# Nanobody contacts with a bacterial Pleckstrin homology domain-containing protein

The target was a Pleckstrin homology domain-containing protein from *Humibacillus* sp. DSM 29435.

Target sequence: MDRVGDVLTDDEDLVAIVATFQRLIAVTSRRLLLLEKSGDYSVIRNNQISSIEVSDGRGQEKFLKIYFGGGLSRTISVPGKRQATAIVSAAAR

Starting nanobody, numbered sequentially rather than by an antibody scheme: QVQLVESGGGLVQAEGSLRLSCLVSGDIPSIYIAGWYRQAPGKQREFVARITSRGSTYYADSVRGRFTISKDNSKKTLYLQMGSLQPEDTAVYYCRLVGNFPYWGQGTQVTVSS

The predicted pose of the binder on its target:
């Protein structure tokens, strides 16, 4: 969606845009932007991620369980391995 | 896969104009952000302009009002029209496209003499 361009800062590198059934995920050098179909968005800062677990869904779908410090986590789905790798790679930087 | 090839760089006098092109080949995703970055000798690469797949444009403060980013979907080409060029605009200019993967061009040199 064009809203990804609206929220990027000048010195923030966009690494990937991942389209899923539920949302658009922008992967940047600093954060994950979860853009909902409503136009709302949420942010997961890369430096707040402690680990990511990848598991299989239906077909080629992958689930990413993203752990923050303090035992908090969030699970997102992506359509395939390529998209999961992009998010995991960006978070490890 | 996507490949990006820049052209149109060169030597130009201060206050002159130049138009850069970026030919995009391969499987272009329906959702992307494309743009131009530049790197001057001894400096970090910096953002110049970006355009989304839907056509929204964004500019760095240093080029706003002087540069215009555009695209032609039928020609698979991204453009940067540069006007009122100054010596400080001297840099290698890189085309970038980000969809499910980030892609860079090889760069084209722009040199602005006083």
């Amino acid at each position: 969606m064009d809203r990804v361009g609206d929220v990027l800062t000048d010195d923030e590198d966009l690494v990937a845009i991942v389209a899923t059934f539920q949302r658009l995920i922008a992967v940047t050098s600093r954060r994950l932007l979860l853009l909902e179909k409503s136009g709302d968005y949420s942010v997961i800062r890369n430096n707040q991620i402690s680990s990511i677990e990848v598991s299989d869904g239906r077909g080629q779908e992958k689930f990413l369980k993203i752990y923050f410090g303090g035992g908090l986590s969030r699970t997102i789905s992506v359509p395939g391995k390529r998209q999961a790798t992009a998010i995991v790679s960006a978070a490890a930087r | 896969q996507v490949q990006l090839v820049e052209s149109g760089g060169g030597l130009v006098q201060a206050e002159g104009s130049l138009r850069l092109s970026c030919l995009v080949s391969g499987d272009i995703p329906s959702i992307y952000i494309a743009g131009w970055y530049r790197q001057a000798p001894g400096k970090q690469r910096e953002f110049v302009a970006r355009i989304t797949s839907r056509g929204s444009t964004y500019y760095a403060d240093s080029v706003r009002g002087r540069f215009t980013i555009s695209k032609d979907n039928s020609k698979k080409t991204l453009y940067l029209q540069m006007g009122s060029l100054q010596p400080e605009d001297t840099a290698v200019y890189y085309c970038r496209l980000v969809g499910n993967f980030p892609y860079w061009g090889q760069g084209t040199q722009v040199t602005v003499s006083s």

All structures, and all gains or losses in binding, were computed rather than measured.

## The target's N-terminal segment and neighbouring strand

The first mutant, R54T+G99N, was predicted to be harmful. In the starting design, R54 of CDR2 lay against target D2, while G99 of CDR3 made a backbone-to-backbone hydrogen bond with I17 in a target strand. The mutant could not be placed reliably on the target. Glycine allows close approaches and unusual backbone angles, so asparagine may have disturbed that bond, although the loss of arginine could also have contributed.

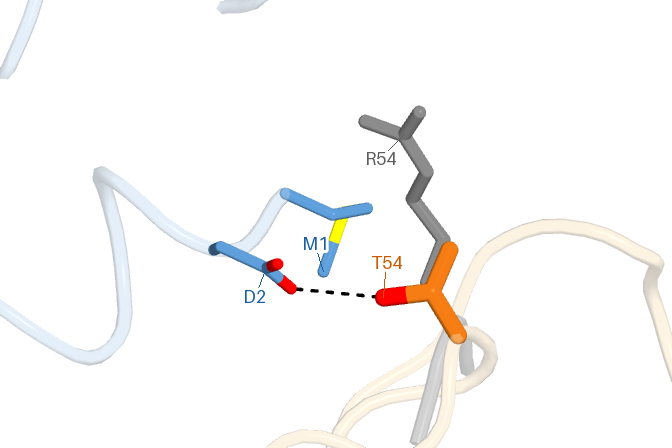
R54T near target M1 and D2, with the old side chain in gray, the new one in orange and target residues in blue. Dashes in these pictures mark polar contacts in a single prediction; a bond that most other predictions lack is treated as absent in the text.

Predicted affinity also fell with T52S+G99N, which gave no dependable model. Binder T52 had rested against target D2 and hydrogen-bonded to it, and serine keeps the hydroxyl but lacks the methyl group. The recurrence of G99N cast suspicion on that substitution without isolating it.

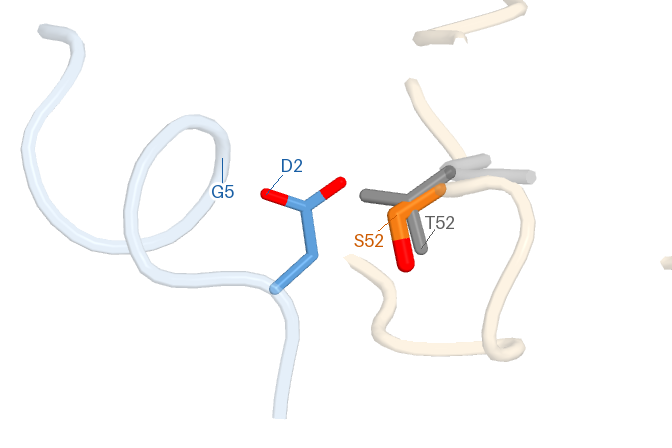
T52S beside target D2 and G5.

Y32L+P102A was predicted to be harmful. Y32 in CDR1 had only grazed target I17, whereas P102 in CDR3 had sat against target V15. The mutant's binding mode was uncertain, perhaps because alanine offered less nonpolar surface and less loop rigidity than proline.

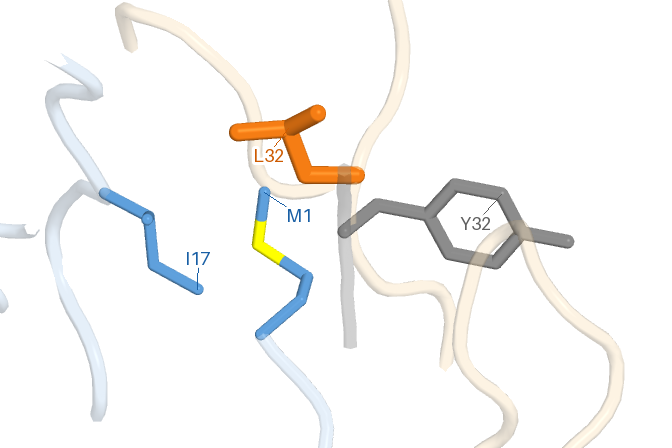
Y32L with target M1 and I17.

With R50Y+R54N+G55K, all in CDR2, predicted affinity fell. Binder R50 had lain against target L8 and R54 against D2, while G55 had no consistent partner. No reliable complex emerged. A stiff ring replacing a flexible arginine, or the loss of a loop glycine, may have been responsible. The starting design remained the parent sequence.

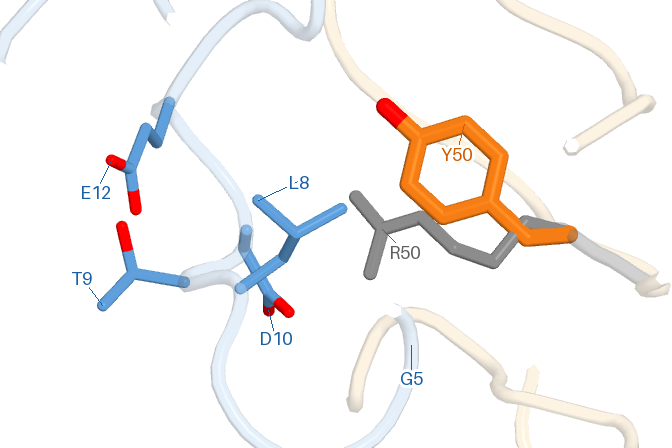
R50Y, overlaid on the earlier design's pose, with target G5, L8, T9, D10 and E12.

## The helix around R82 and the acidic patch around D6

R54G+N100L was predicted to be helpful and became the parent sequence. N100 in CDR3 had merely brushed target A16, I17, R82 and Q83, but leucine settled against R82, Q83 and A86 on a target helix. Alanine and the aliphatic stems of arginine and glutamine can form a nonpolar seat, which plausibly explained the gain, though the substitutions were not separated. Binder G54 scarcely reached target D2, and close contacts from binder I31 to target L24 and from binder T52 to D2 were lost.

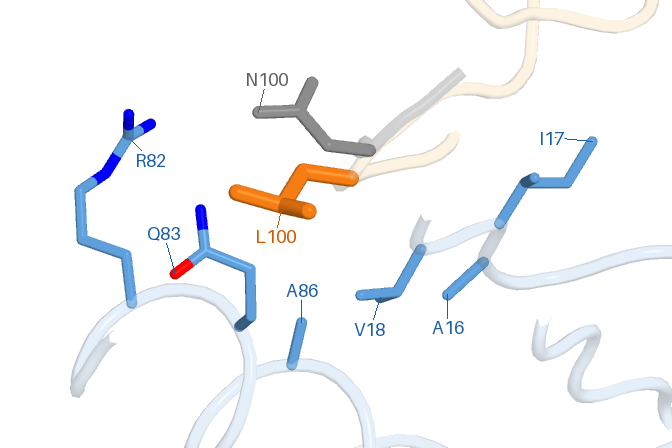
N100L among target A16, I17, V18, R82, Q83 and A86.

Y32W was predicted to be harmless, with essentially no change, and was not carried forward. Tyrosine and tryptophan both only skimmed target M1 and I17, so the larger ring apparently found nothing more to cover.

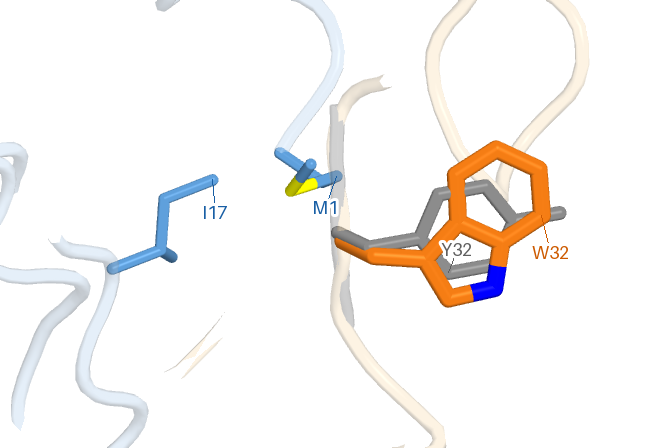
Y32W near target M1 and I17.

Predicted affinity fell sharply with G99Q+L100Q. The parent sequence used these CDR3 positions for the backbone bond to target I17 and the contact with the R82 helix, and the mutant had no credible placement. Glutamine may have crowded the former site, been too polar for the latter, or both.

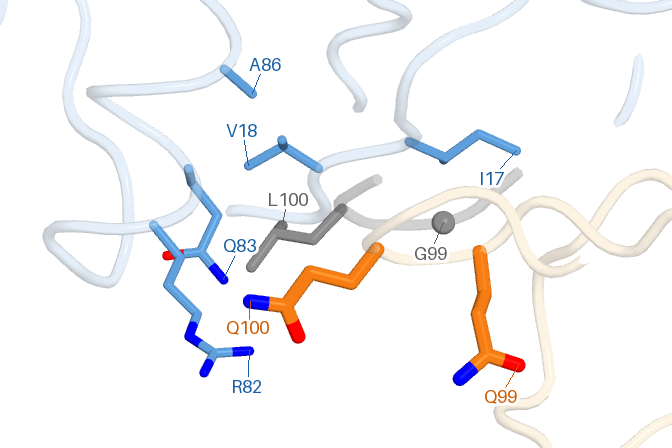
L100Q and G99Q with target I17, V18, R82, Q83 and A86.

S56R, in CDR2, raised predicted affinity and was kept. Serine had touched and hydrogen-bonded to target D2, whereas the longer arginine formed a salt bridge with D6 in a target helix. Binder Y58 also gained a hydrogen bond to the D6 backbone. These gains appeared to outweigh the new charge's proximity to target R3 and a lost contact between binder I33 and target M1.

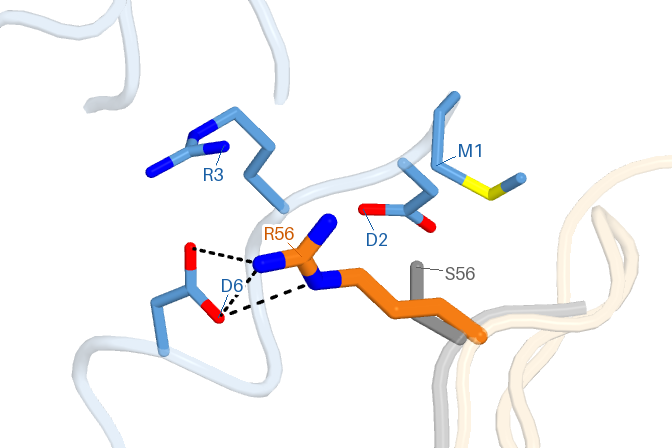
S56R among target M1, D2, R3 and D6.

G99L+L100I was predicted to be very harmful, and its position on the target was unresolved. Isoleucine preserved the nonpolar character that had suited the target's R82 helix, which pointed toward the bulk added at binder position 99, next to target I17. Isoleucine branches closer to the backbone than leucine, however, and may itself have fitted poorly.

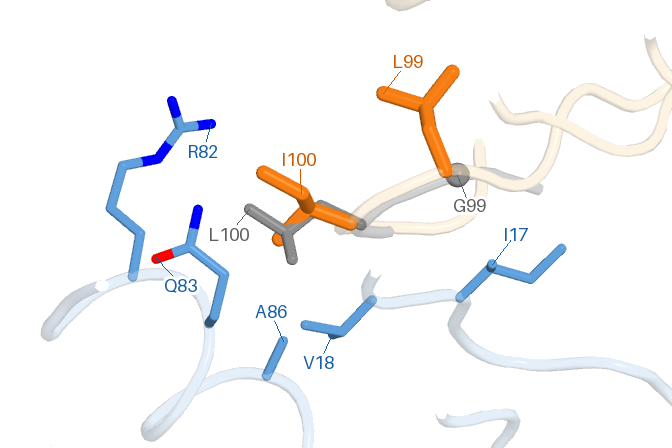
L100I and G99L with target I17, V18, R82, Q83 and A86.

## The nonpolar surface from V4 to A19

A large fall in predicted affinity followed I33P+R50N. I33 in CDR1 had covered target V4 and L14, and binder R50 had met target L8 while hydrogen-bonding to the backbone of target E12. No trustworthy model resulted. Proline could have distorted the binder's backbone, and asparagine was probably too short to replace arginine.

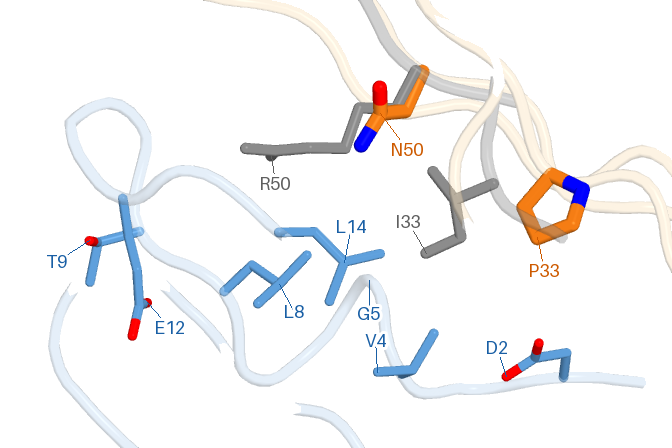
I33P and R50N, overlaid on the earlier design's pose, with target D2, V4, G5, L8, T9, E12 and L14.

I31V+F101T was predicted to be helpful and became the parent sequence. I31 in CDR1 had only loosely met target I17, A19 and L24, while the smaller valine nestled against I17 and A19. In CDR3, F101 had grazed target V15, R82 and A86, and threonine kept just the faint V15 contact. A closer fit at position 31 was a plausible cause, but removing a poorly buried ring may also have helped.

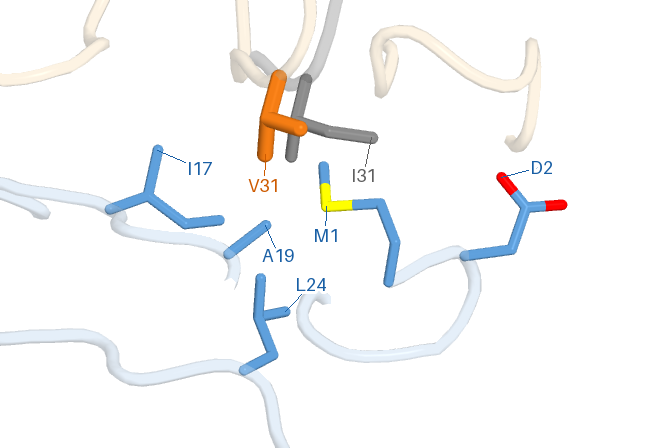
I31V with target M1, D2, I17, A19 and L24.

T52S on its own lowered predicted affinity. Serine preserved the hydrogen bond to target D2, yet other contacts disappeared: binder I33 with target I17, binder R56 with target R3, and the bond from binder Y58 to the target's D6 backbone. Threonine's methyl group may have helped position its neighbours in this particular parent sequence.

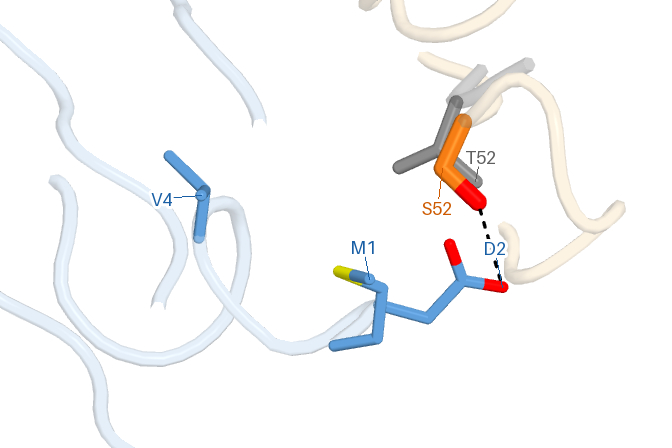
T52S beside target M1, D2 and V4.

V31I+S53I+G99R was predicted to be strongly harmful and yielded no convincing complex. It replaced the valine fitted against target I17 and A19, enlarged a CDR2 serine with no stable partner, and put arginine where glycine had bonded to the target strand. Because earlier parent sequences had accommodated I31, suspicion fell mainly on the other substitutions, especially G99R.

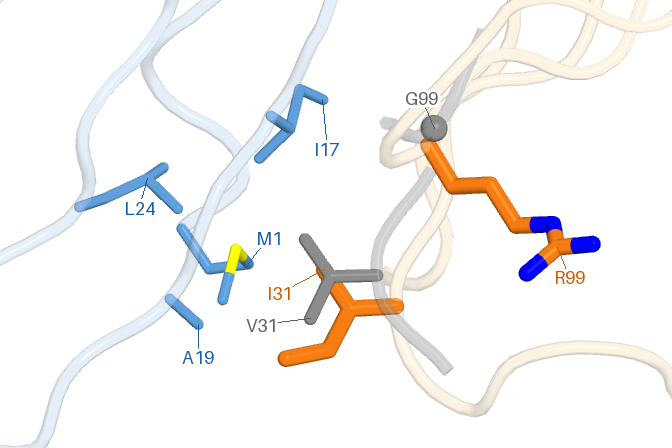
V31I and G99R with target M1, I17, A19 and L24.

## The CDR2 face and the flanks of CDR3

Predicted affinity rose with T52S+Y58Q+R96N, and all three substitutions were carried forward. Binder S52 rested against target D2 without threonine's hydrogen bond. Binder Q58 kept tyrosine's contact with target G5 and a hydrogen bond to D6, but gave up the snug fit against D6 and the bond to its backbone. Binder R56 now lay closely against D6, possibly using room the ring had vacated. In CDR3, N96 lost arginine's hydrogen bond to the backbone of target L14. These contacts did not fully explain the gain, and the result of T52S alone suggested that its partners compensated for it or altered its effect.

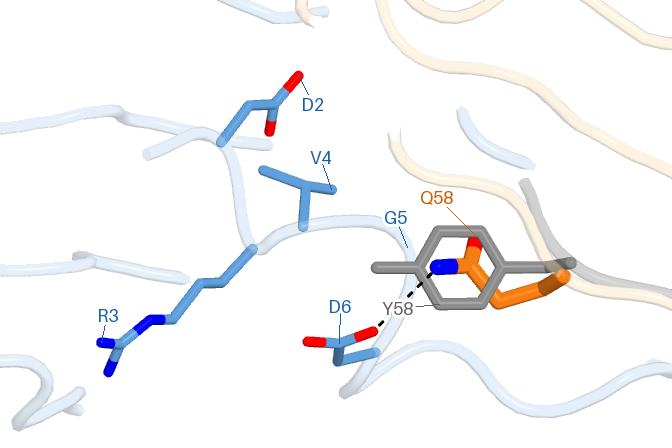
Y58Q with target D2, R3, V4, G5 and D6.

Y32W+R56L was predicted to be very harmful. Binder position 32 remained peripheral, with tryptophan only brushing target I17. Binder L56 lay against target D2 and R3, abandoning the salt bridge and close contact with D6, and a new hydrogen bond from binder Q58 to the target's G5 backbone did not compensate. Since Y32W had earlier been neutral, losing the arginine was the likelier cause.

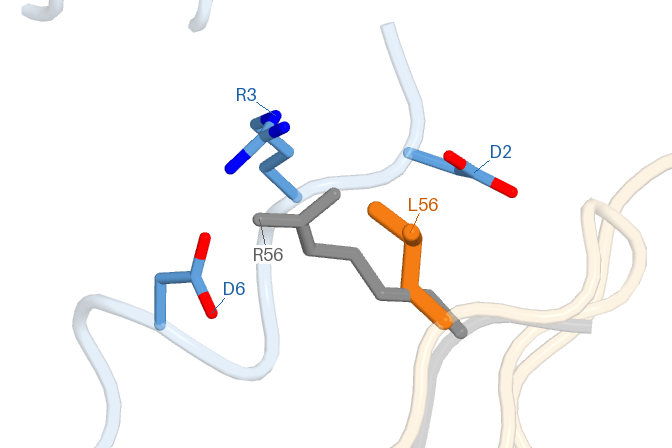
R56L near target D2, R3 and D6.

Predicted affinity dropped steeply with Y32E+S53H+T101L, and no reliable arrangement was found. The original residues had made only glancing contacts: binder Y32 with target D2 and I17, S53 with D2, and T101 with V15. Those contacts did little to explain the loss, although glutamate might have been repelled by D2.

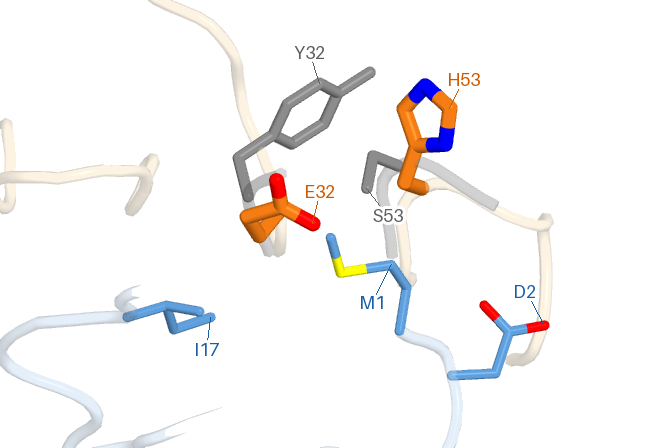
Y32E and S53H with target M1, D2 and I17.

V98F+L100V was predicted to be severely harmful and likewise could not be placed with confidence. V98 in CDR3 had fitted against target L14, V15 and A16, where phenylalanine may have been too large. Valine at binder position 100 may in turn have been too short to reach the target's R82 helix.

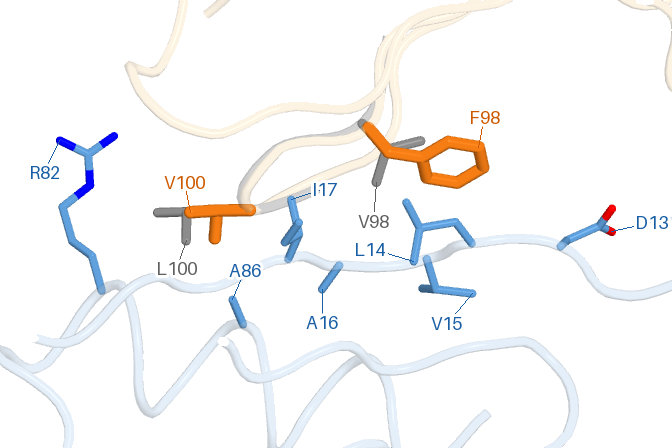
L100V and V98F, overlaid on the earlier design's pose, with target D13, L14, V15, A16, I17, R82 and A86.

## The interface as a whole

The best design carried I31V+T52S+R54G+S56R+Y58Q+R96N+N100L+F101T. Its predicted affinity was far above that of the starting nanobody, and its interface was modelled with confidence.

Final sequence: QVQLVESGGGLVQAEGSLRLSCLVSGDIPSVYIAGWYRQAPGKQREFVARISSGGRTQYADSVRGRFTISKDNSKKTLYLQMGSLQPEDTAVYYCNLVGLTPYWGQGTQVTVSS

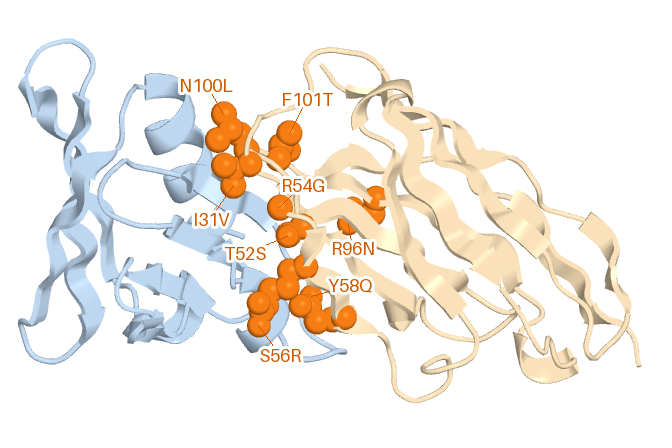
The final complex, with the target in pale blue, the binder in pale orange and side chains that differ from the start as orange spheres.

Along the target's L14 to A19 stretch, the predictions favored compact nonpolar side chains: binder V31 against I17 and A19, I33 against V4, L14 and I17, V98 against L14 to A16, and P102 against V15. They favored glycine at binder position 99, bonded to the I17 backbone, and leucine at 100, against target R82, Q83 and A86.

At the target's acidic N-terminal region, they favored arginine at binder position 56 for a salt bridge with D6, supported by a hydrogen-bonding residue such as Q58. A small hydroxyl-bearing residue at 52 met target D2, with the choice depending on context, while binder R50 and framework F47 covered target L8 and D10.

The predictions argued against removing the charge at binder position 56, replacing G99 or L100, enlarging V98, and substituting I33 or R50. Each of these was tested only alongside other substitutions, so the warnings remained inferences. Extra aromatic bulk at position 32 brought no predicted benefit.